# Substitutions in a minibinder against Grainyhead-like protein 1 homolog

Target, Grainyhead-like protein 1 homolog: MKRMACVAEEDICVPQPKKPKVDLQRRVLLYVRKECDEVFDALMLRSPTLNALTEAISEKYALPIDKKARVYQKSKKGVLVNMDDNMIQHYSNEDTFILAVESSAESFRVTLSEI

Starting minibinder: SRRRNVEYMLSFWEREVRFFRSLYEEEGGWSPEAVRILRELERLVEEAKREESDERKREIVFEMMRLVDELERRLANQ

In silico complex, binder last:
């Protein structure tokens, strides 16, 4: 565990409110497919974090990992929500999404749509 | 297909197990229980290679996932 406990944003160093208490040892298996695909592919996250999600997507689809990624989840009702580590912590193995990746020169946009 | 996903998962977990073997060789000092888990993971990788049934391969994958989670918990606590 790192000793970066007191690198808080402001002048006040409080016990790590920004340090997520994520079980970094828990891998997550998802199934994803693109809208145009018929069959889902396995996508393995090394941890339940946004960084691990983007790394897995980049590796599977050969995207530049140095680009900025903006990641969203789309609910069954069509509501687009910013993705964060807290949302991913609640994923279960074999959770299933439709994956959309939109790439530009400076960034890529990832949307995981609930089915 | 299920076969393609099983093969992807097995490849992923084989790389994970190799990482833990290397970590153990570089650092040492693991509890006897952690070493037993590593050895079991290595055995499961070889068993999966010999397995012909995709369903049985998938069962091995989920067992490896469980054991890796346990291994990491033990390493974090020692």
């Amino acid at each position: 565990m790192k000793r970066m406990a007191c690198v808080a944003e402001e002048d006040i160093c409080v016990p790590q409110p920004k340090k997520p208490k994520v079980d970094l040892q828990r891998r997550v298996l998802l199934y994803v497919r693109k809208e145009c695909d018929e069959v889902f592919d396995a996508l393995m996250l090394r941890s339940p974090t946004l960084n691990a999600l983007t790394e897995a997507i980049s590796e599977k689809y050969a995207l530049p990992i140095d680009k900025k990624a903006r990641v969203y989840q789309k609910s069954k009702k069509g509501v687009l929500v910013n993705m964060d580590d807290n949302m991913i912590q609640h994923y279960s193995n074999e959770d299933t999404f439709i994956l959309a990746v939109e790439s530009s020169a400076e960034s890529f946009r990832v949307t995981l749509s609930e089915i | 297909s299920r076969r393609r996903n099983v093969e992807y998962m097995l490849s992923f977990w084989e790389r994970e197990v190799r990482f833990f073997r290397s970590l153990y060789e570089e650092e040492g000092g693991w509890s006897p229980e952690a070493v037993r888990i590593l050895r079991e993971l290595e055995r499961l990788v070889e068993e999966a290679k010999r397995e012909e049934s995709d369903e049985r391969k998938r069962e091995i994958v989920f067992e490896m996932m469980r054991l890796v989670d346990e291994l990491e918990r033990r390493l974090a606590n020692q």

All structures and outcomes here were computed, and no affinity was measured.

## Step 1: Y8W

Y8W reduced predicted binding. The binder's Tyr8, in helix 1, had packed against target Ala42, Leu43, Met44 and Lys60 and hydrogen-bonded to the Met44 backbone. The variant could not be placed reliably. Tryptophan is bulkier and lacks the hydroxyl, so it probably could not reproduce that fit.

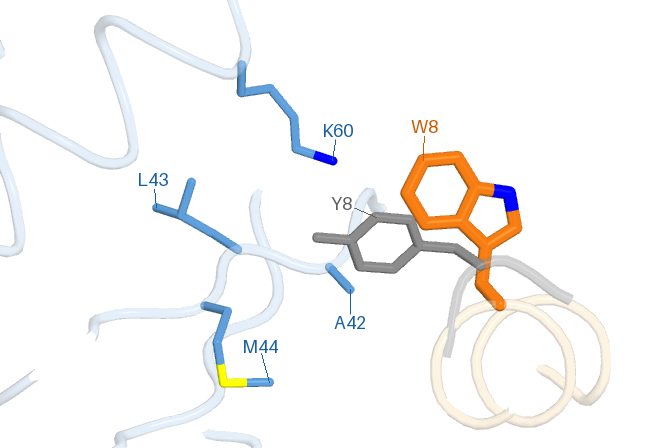
Y8W near target Ala42, Leu43, Met44 and Lys60, with the old side chain gray, the new one orange and target residues blue. Dashes in these pictures mark polar contacts in a single prediction; a bond that most other predictions lack is treated as absent in the text.

## Step 2: Y8H, W13D and F62H

Together, Y8H, W13D and F62H reduced predicted binding and left the pose uncertain. Besides Tyr8, the binder lost Trp13, which had lain against target Arg27 and Met44, and Phe62 in helix 3, which had met target Leu29 and Glu94. Smaller, more polar replacements may have covered these surfaces poorly, though their effects could not be separated.

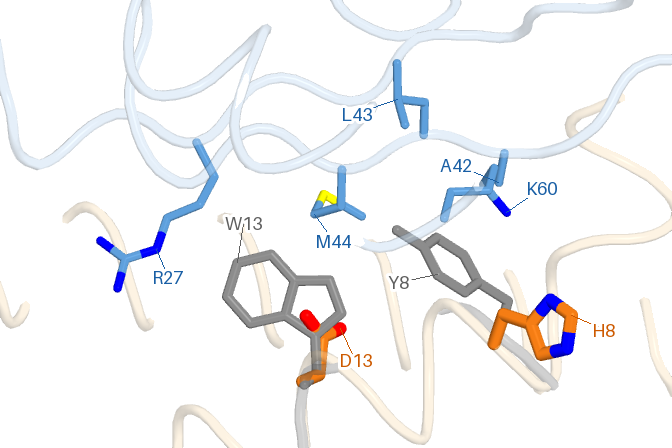
Y8H and W13D, laid onto the earlier pose, near target Arg27, Ala42, Met44 and Lys60.

## Step 3: F12R and E16V

Predicted binding was reduced by F12R with E16V, and no dependable pose emerged. The binder's Phe12 had rested on target Met44 and Arg46, while its Glu16 formed salt bridges with target Arg27 and Arg46. Adding positive charge and removing negative charge beside these arginines was plausibly unfavorable.

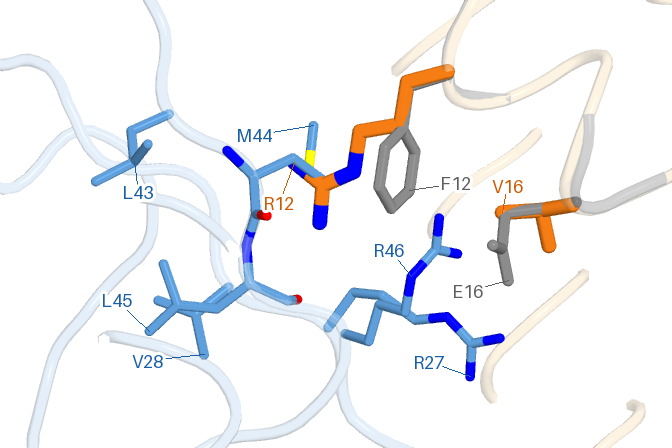
F12R and E16V, laid onto the earlier pose, near target Arg27, Met44 and Arg46.

## Step 4: L23Y and M65L

L23Y with M65L greatly improved predicted binding. In binder helix 1, Leu23 had made no lasting contact, whereas the longer Tyr23 reached target Val22. In helix 3, Met65 had only grazed target Leu29 and Asn93, and Leu65 settled against Asn93. Either or both additions to the packing could have explained the gain. This variant became the working design.

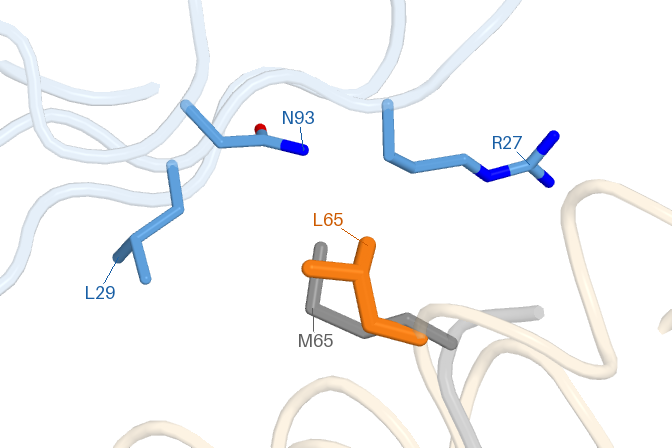
M65L beside target Arg27, Leu29 and Asn93.

## Step 5: F12N and A76G

Combining F12N and A76G sharply reduced predicted binding, with no reliable placement. In the working design, Phe12 lay across target Arg27, Met44 and Arg46, a span that small, polar asparagine was unlikely to cover. The binder's Ala76 had only brushed target Lys21, Val22 and Leu24, but glycine may have loosened the end of helix 3.

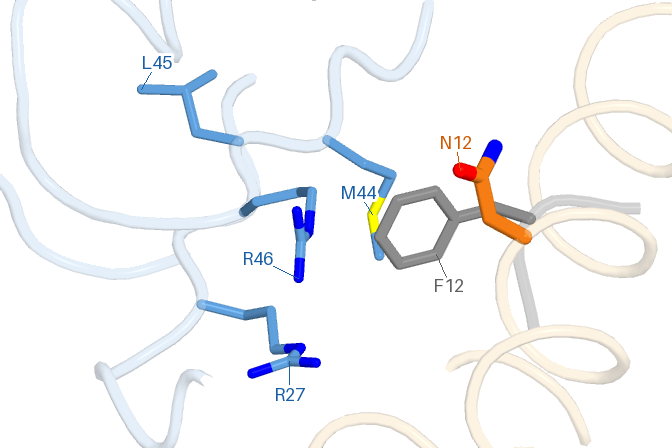
F12N beside target Arg27, Met44 and Arg46.

## Step 6: Y8W and R58Q

Predicted binding was greatly reduced when Y8W was paired with R58Q. The binder gave up both Tyr8, with its packing and backbone hydrogen bond, and Arg58, which had hydrogen-bonded to target Tyr31. The pose became uncertain. Since Y8W had done that alone, the cost of the shorter, neutral glutamine remained unknown.

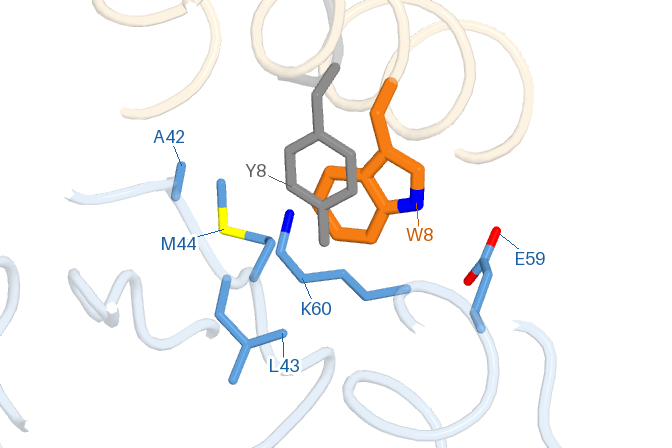
Y8W beside target Ala42, Leu43, Met44 and Lys60.

## Step 7: Y8W, F20Q and F62L

Y8W, F20Q and F62L together reduced predicted binding by a wide margin. The binder's Phe20 had packed on target Arg27, and its Phe62 on target Leu29 and Glu94. Losing those rings may have mattered, but with Y8W present and no trustworthy pose, neither could be judged.

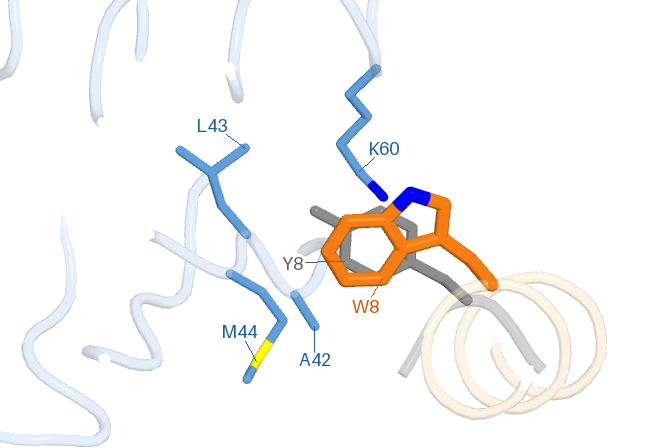
Y8W, laid onto the earlier pose, near target Ala42, Leu43, Met44 and Lys60.

## Step 8: F12M

On its own, F12M greatly reduced predicted binding and left the binder without a well-defined position. Methionine is hydrophobic but lacks the flat ring that Phe12 had laid against target Arg27, Met44 and Arg46. Aromatic faces pair well with arginine and methionine, so the ring itself probably mattered, consistent with the earlier arginine and asparagine variants.

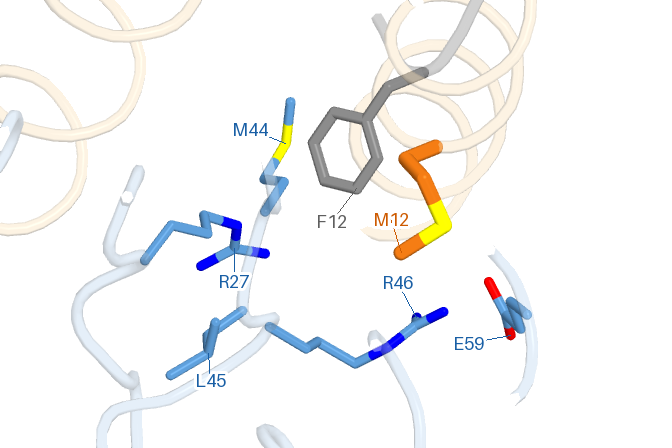
F12M beside target Arg27, Met44 and Arg46.

## Step 9: Q78D

Q78D reduced predicted binding. The binder's terminal Gln78 had made glancing contact with target Lys21, and Asp78 found no steady partner despite its complementary charge. So small a change in contacts did not explain the result.

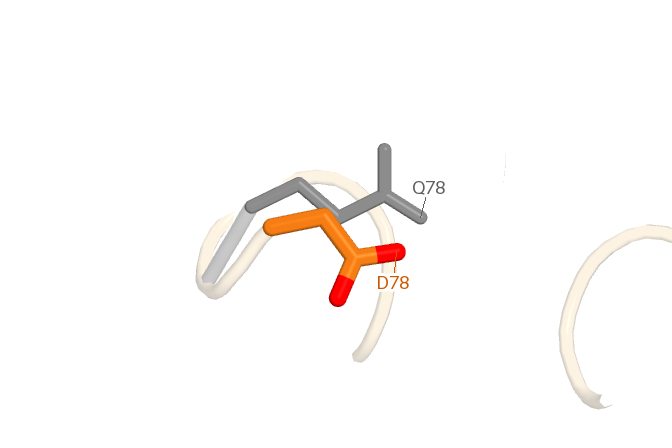
Q78D, with the old binder laid onto the new pose and no target residue close enough to be drawn.

## Step 10: F19E

With F19E, predicted binding was improved. Phe19 in binder helix 1 had lacked a consistent contact, whereas Glu19 formed a salt bridge with target Arg46. A second acid beside this arginine, joining the binder's Glu16, probably helped, although the pose also shifted. Glu19 entered the working design.

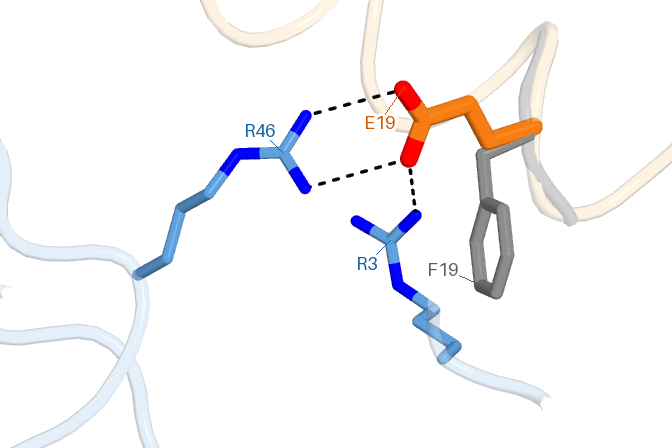
F19E near target Arg3 and Arg46, with the old binder laid onto the new pose.

## Step 11: R15L

R15L left predicted binding much reduced. In the working design, Arg15 formed a salt bridge with target Glu59, while Leu15 made no sustained contact. The bridge from binder Glu19 to target Arg46 also disappeared, suggesting that Arg15 had supported a wider network of charges.

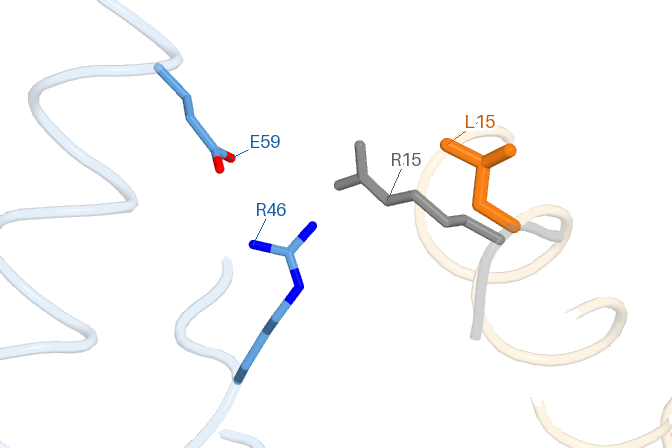
R15L near target Arg46 and Glu59.

## Step 12: N5R and E16Q

N5R and E16Q together strongly reduced predicted binding and gave no credible pose. The binder's Asn5 had hydrogen-bonded to the backbone of target Phe40 and Ala42 and packed on Asp41 and Ala42. Arginine was probably too long for that arrangement, and neutral Gln16 could not retain the salt bridges to target Arg27 and Arg46. Either loss could have been responsible.

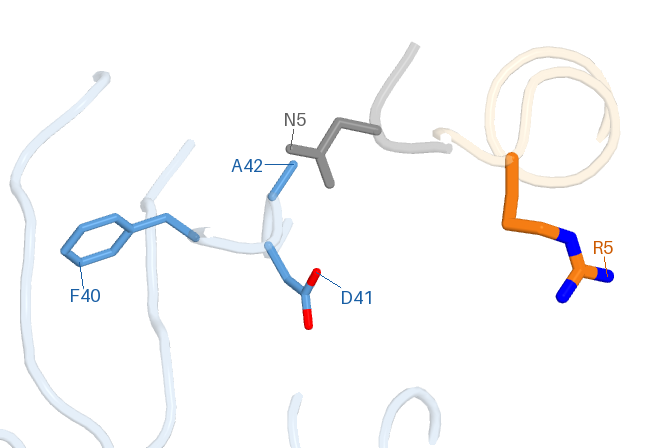
N5R, laid onto the earlier pose, near target Phe40, Asp41 and Ala42.

## Step 13: Y8E and F62A

Predicted binding was again greatly reduced with Y8E and F62A, and the pose was unresolved. Glutamate put a charge where the binder's Tyr8 ring had met target Ala42, Leu43 and Met44. Alanine removed most of the side chain facing target Leu29 and Glu94. Both likely weakened packing.

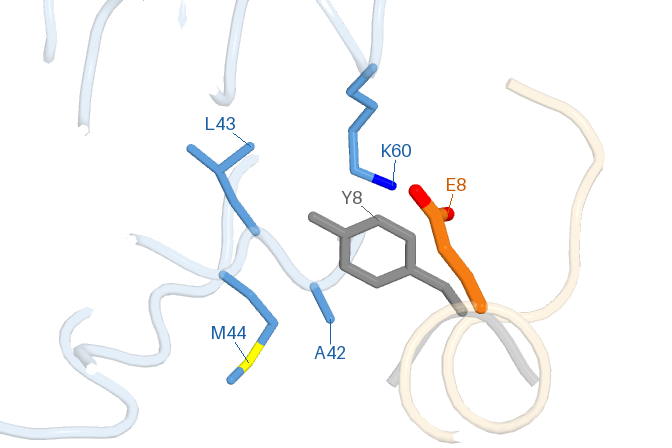
Y8E, laid onto the earlier pose, near target Ala42, Leu43, Met44 and Lys60.

## Step 14: S1N, Y8M and L65G

S1N, Y8M and L65G markedly reduced predicted binding, with no convincing placement. The binder's Ser1 had only skimmed target Val39, and its Leu65 by then lightly touched target Arg27 and Asn93. Losing Tyr8's ring and hydroxyl was the likeliest cause, though glycine could also have destabilized helix 3.

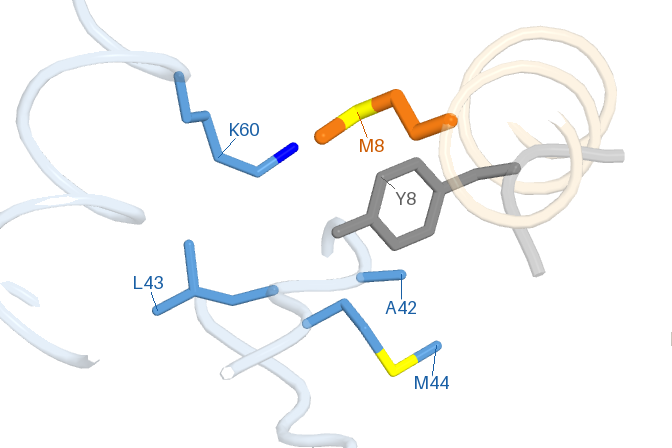
Y8M beside target Ala42, Leu43, Met44 and Lys60.

## Step 15: F62M and D69N

The pair F62M and D69N improved predicted binding. The binder's Met62 kept the packing on target Leu29 and Glu94, so a ring was not required there. Its Asp69 had scarcely reached target Arg26 and Arg27, whereas Asn69 packed on Arg26 and hydrogen-bonded to the Arg27 backbone. An amide can donate a hydrogen bond where a carboxylate cannot, which may have helped, though neither substitution was tested alone. Both were carried forward.

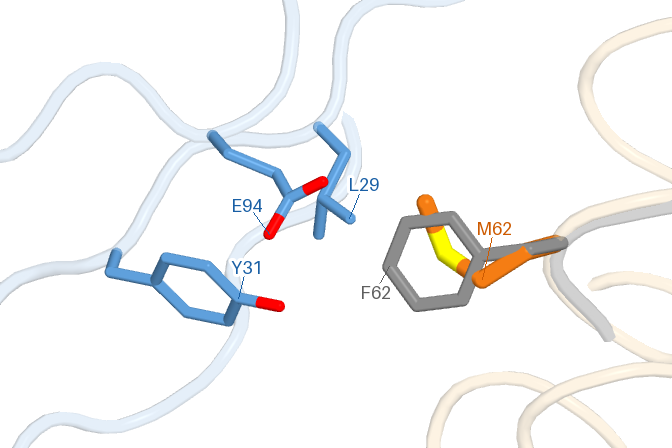
F62M beside target Leu29, Tyr31 and Glu94.

## Step 16: W13F, R39E and E72A

Predicted binding was improved by W13F, R39E and E72A together. The binder's Phe13 kept Trp13's contact with target Met44 but not with Arg27. Position 39, in helix 2, had no stable contact before or after. Glu72 had packed on target Gln25 and Arg27 and formed a salt bridge with the latter, while Ala72 met target Leu24 instead.

Binder Phe20 and Asn69 gained packing on target Arg27, and binder Tyr23 on target Lys21. The smaller side chains may have allowed a closer fit that outweighed the lost bridge. All three joined the working design.

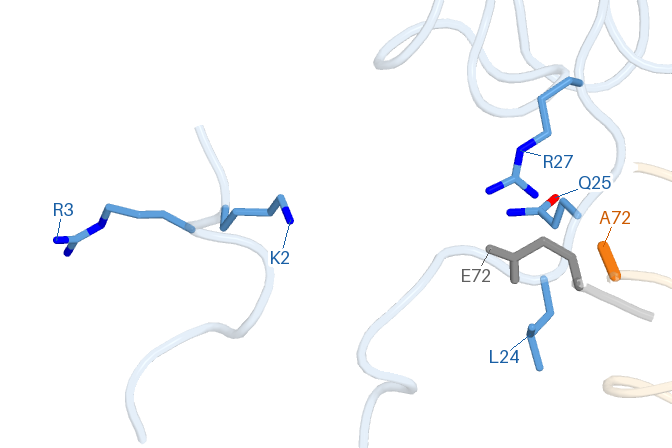
E72A near target Leu24, Gln25 and Arg27.

## Step 17: F13Y and E19P

F13Y with E19P reduced predicted binding. The binder's Tyr13 still packed on target Met44, but Pro19 traded the Arg46 salt bridge for faint contacts with target Lys21 and Val22. Binder Tyr23 and Glu26 also lost their hold on Lys21, including Glu26's salt bridge. Proline may have distorted helix 1, although its effect was not isolated.

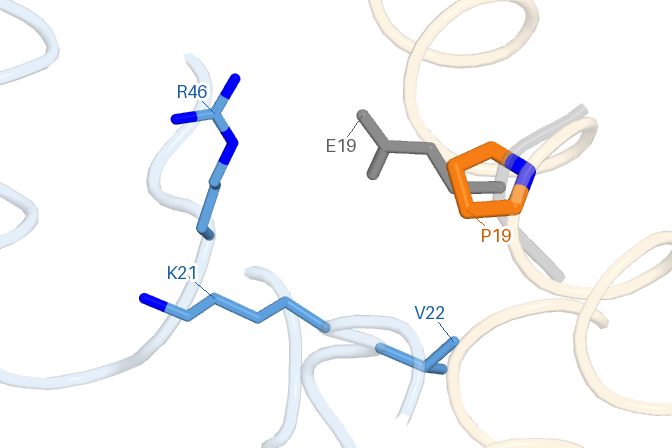
E19P near target Lys21, Val22 and Arg46.

## The final design

The best design came from step 16 and carried W13F, F19E, L23Y, R39E, F62M, M65L, D69N and E72A. Its predicted binding was greatly improved over the start, and its interface was modelled with confidence.

Final minibinder: SRRRNVEYMLSFFEREVREFRSYYEEEGGWSPEAVRILEELERLVEEAKREESDERKREIVMEMLRLVNELARRLANQ

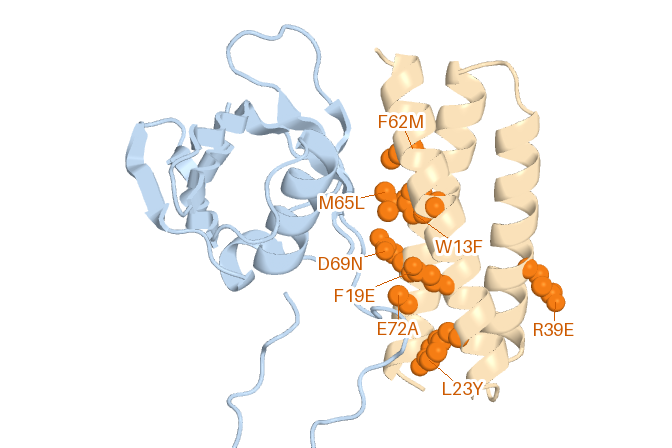
The final complex, with the target pale blue, the binder pale orange and side chains that differ from the start as orange spheres.

## What the target wants

Along the target's Ala42–Met44 strand, the predictions favored tyrosine at binder position 8 and phenylalanine at 12, each supported by a single substitution. Asn5 added backbone hydrogen bonds, Met9 and Phe13 added packing, and Arg4 paired with target Asp41.

Around the target's basic residues, they favored binder acids: Glu16 for Arg27 and Arg46, Glu19 for Arg46, and Glu26 for Lys21. Binder Phe20 and Tyr23 supplied rings against target Val22 and its surroundings. Arg15 was preferred to leucine, even though it ended near the like-charged target Arg46.

In binder helix 3, the favored combination placed Arg58 by target Tyr31 and Glu94, hydrophobic Met62 and Leu65 on Leu29, Asn69 at the Arg27 backbone, and small Ala72 against Leu24. None of these was tested singly.

The predictions argued most clearly against replacing Tyr8, Phe12 or Arg15 and, less directly, against losing Asn5 or Glu16 or putting glycine or proline into the contacting helices.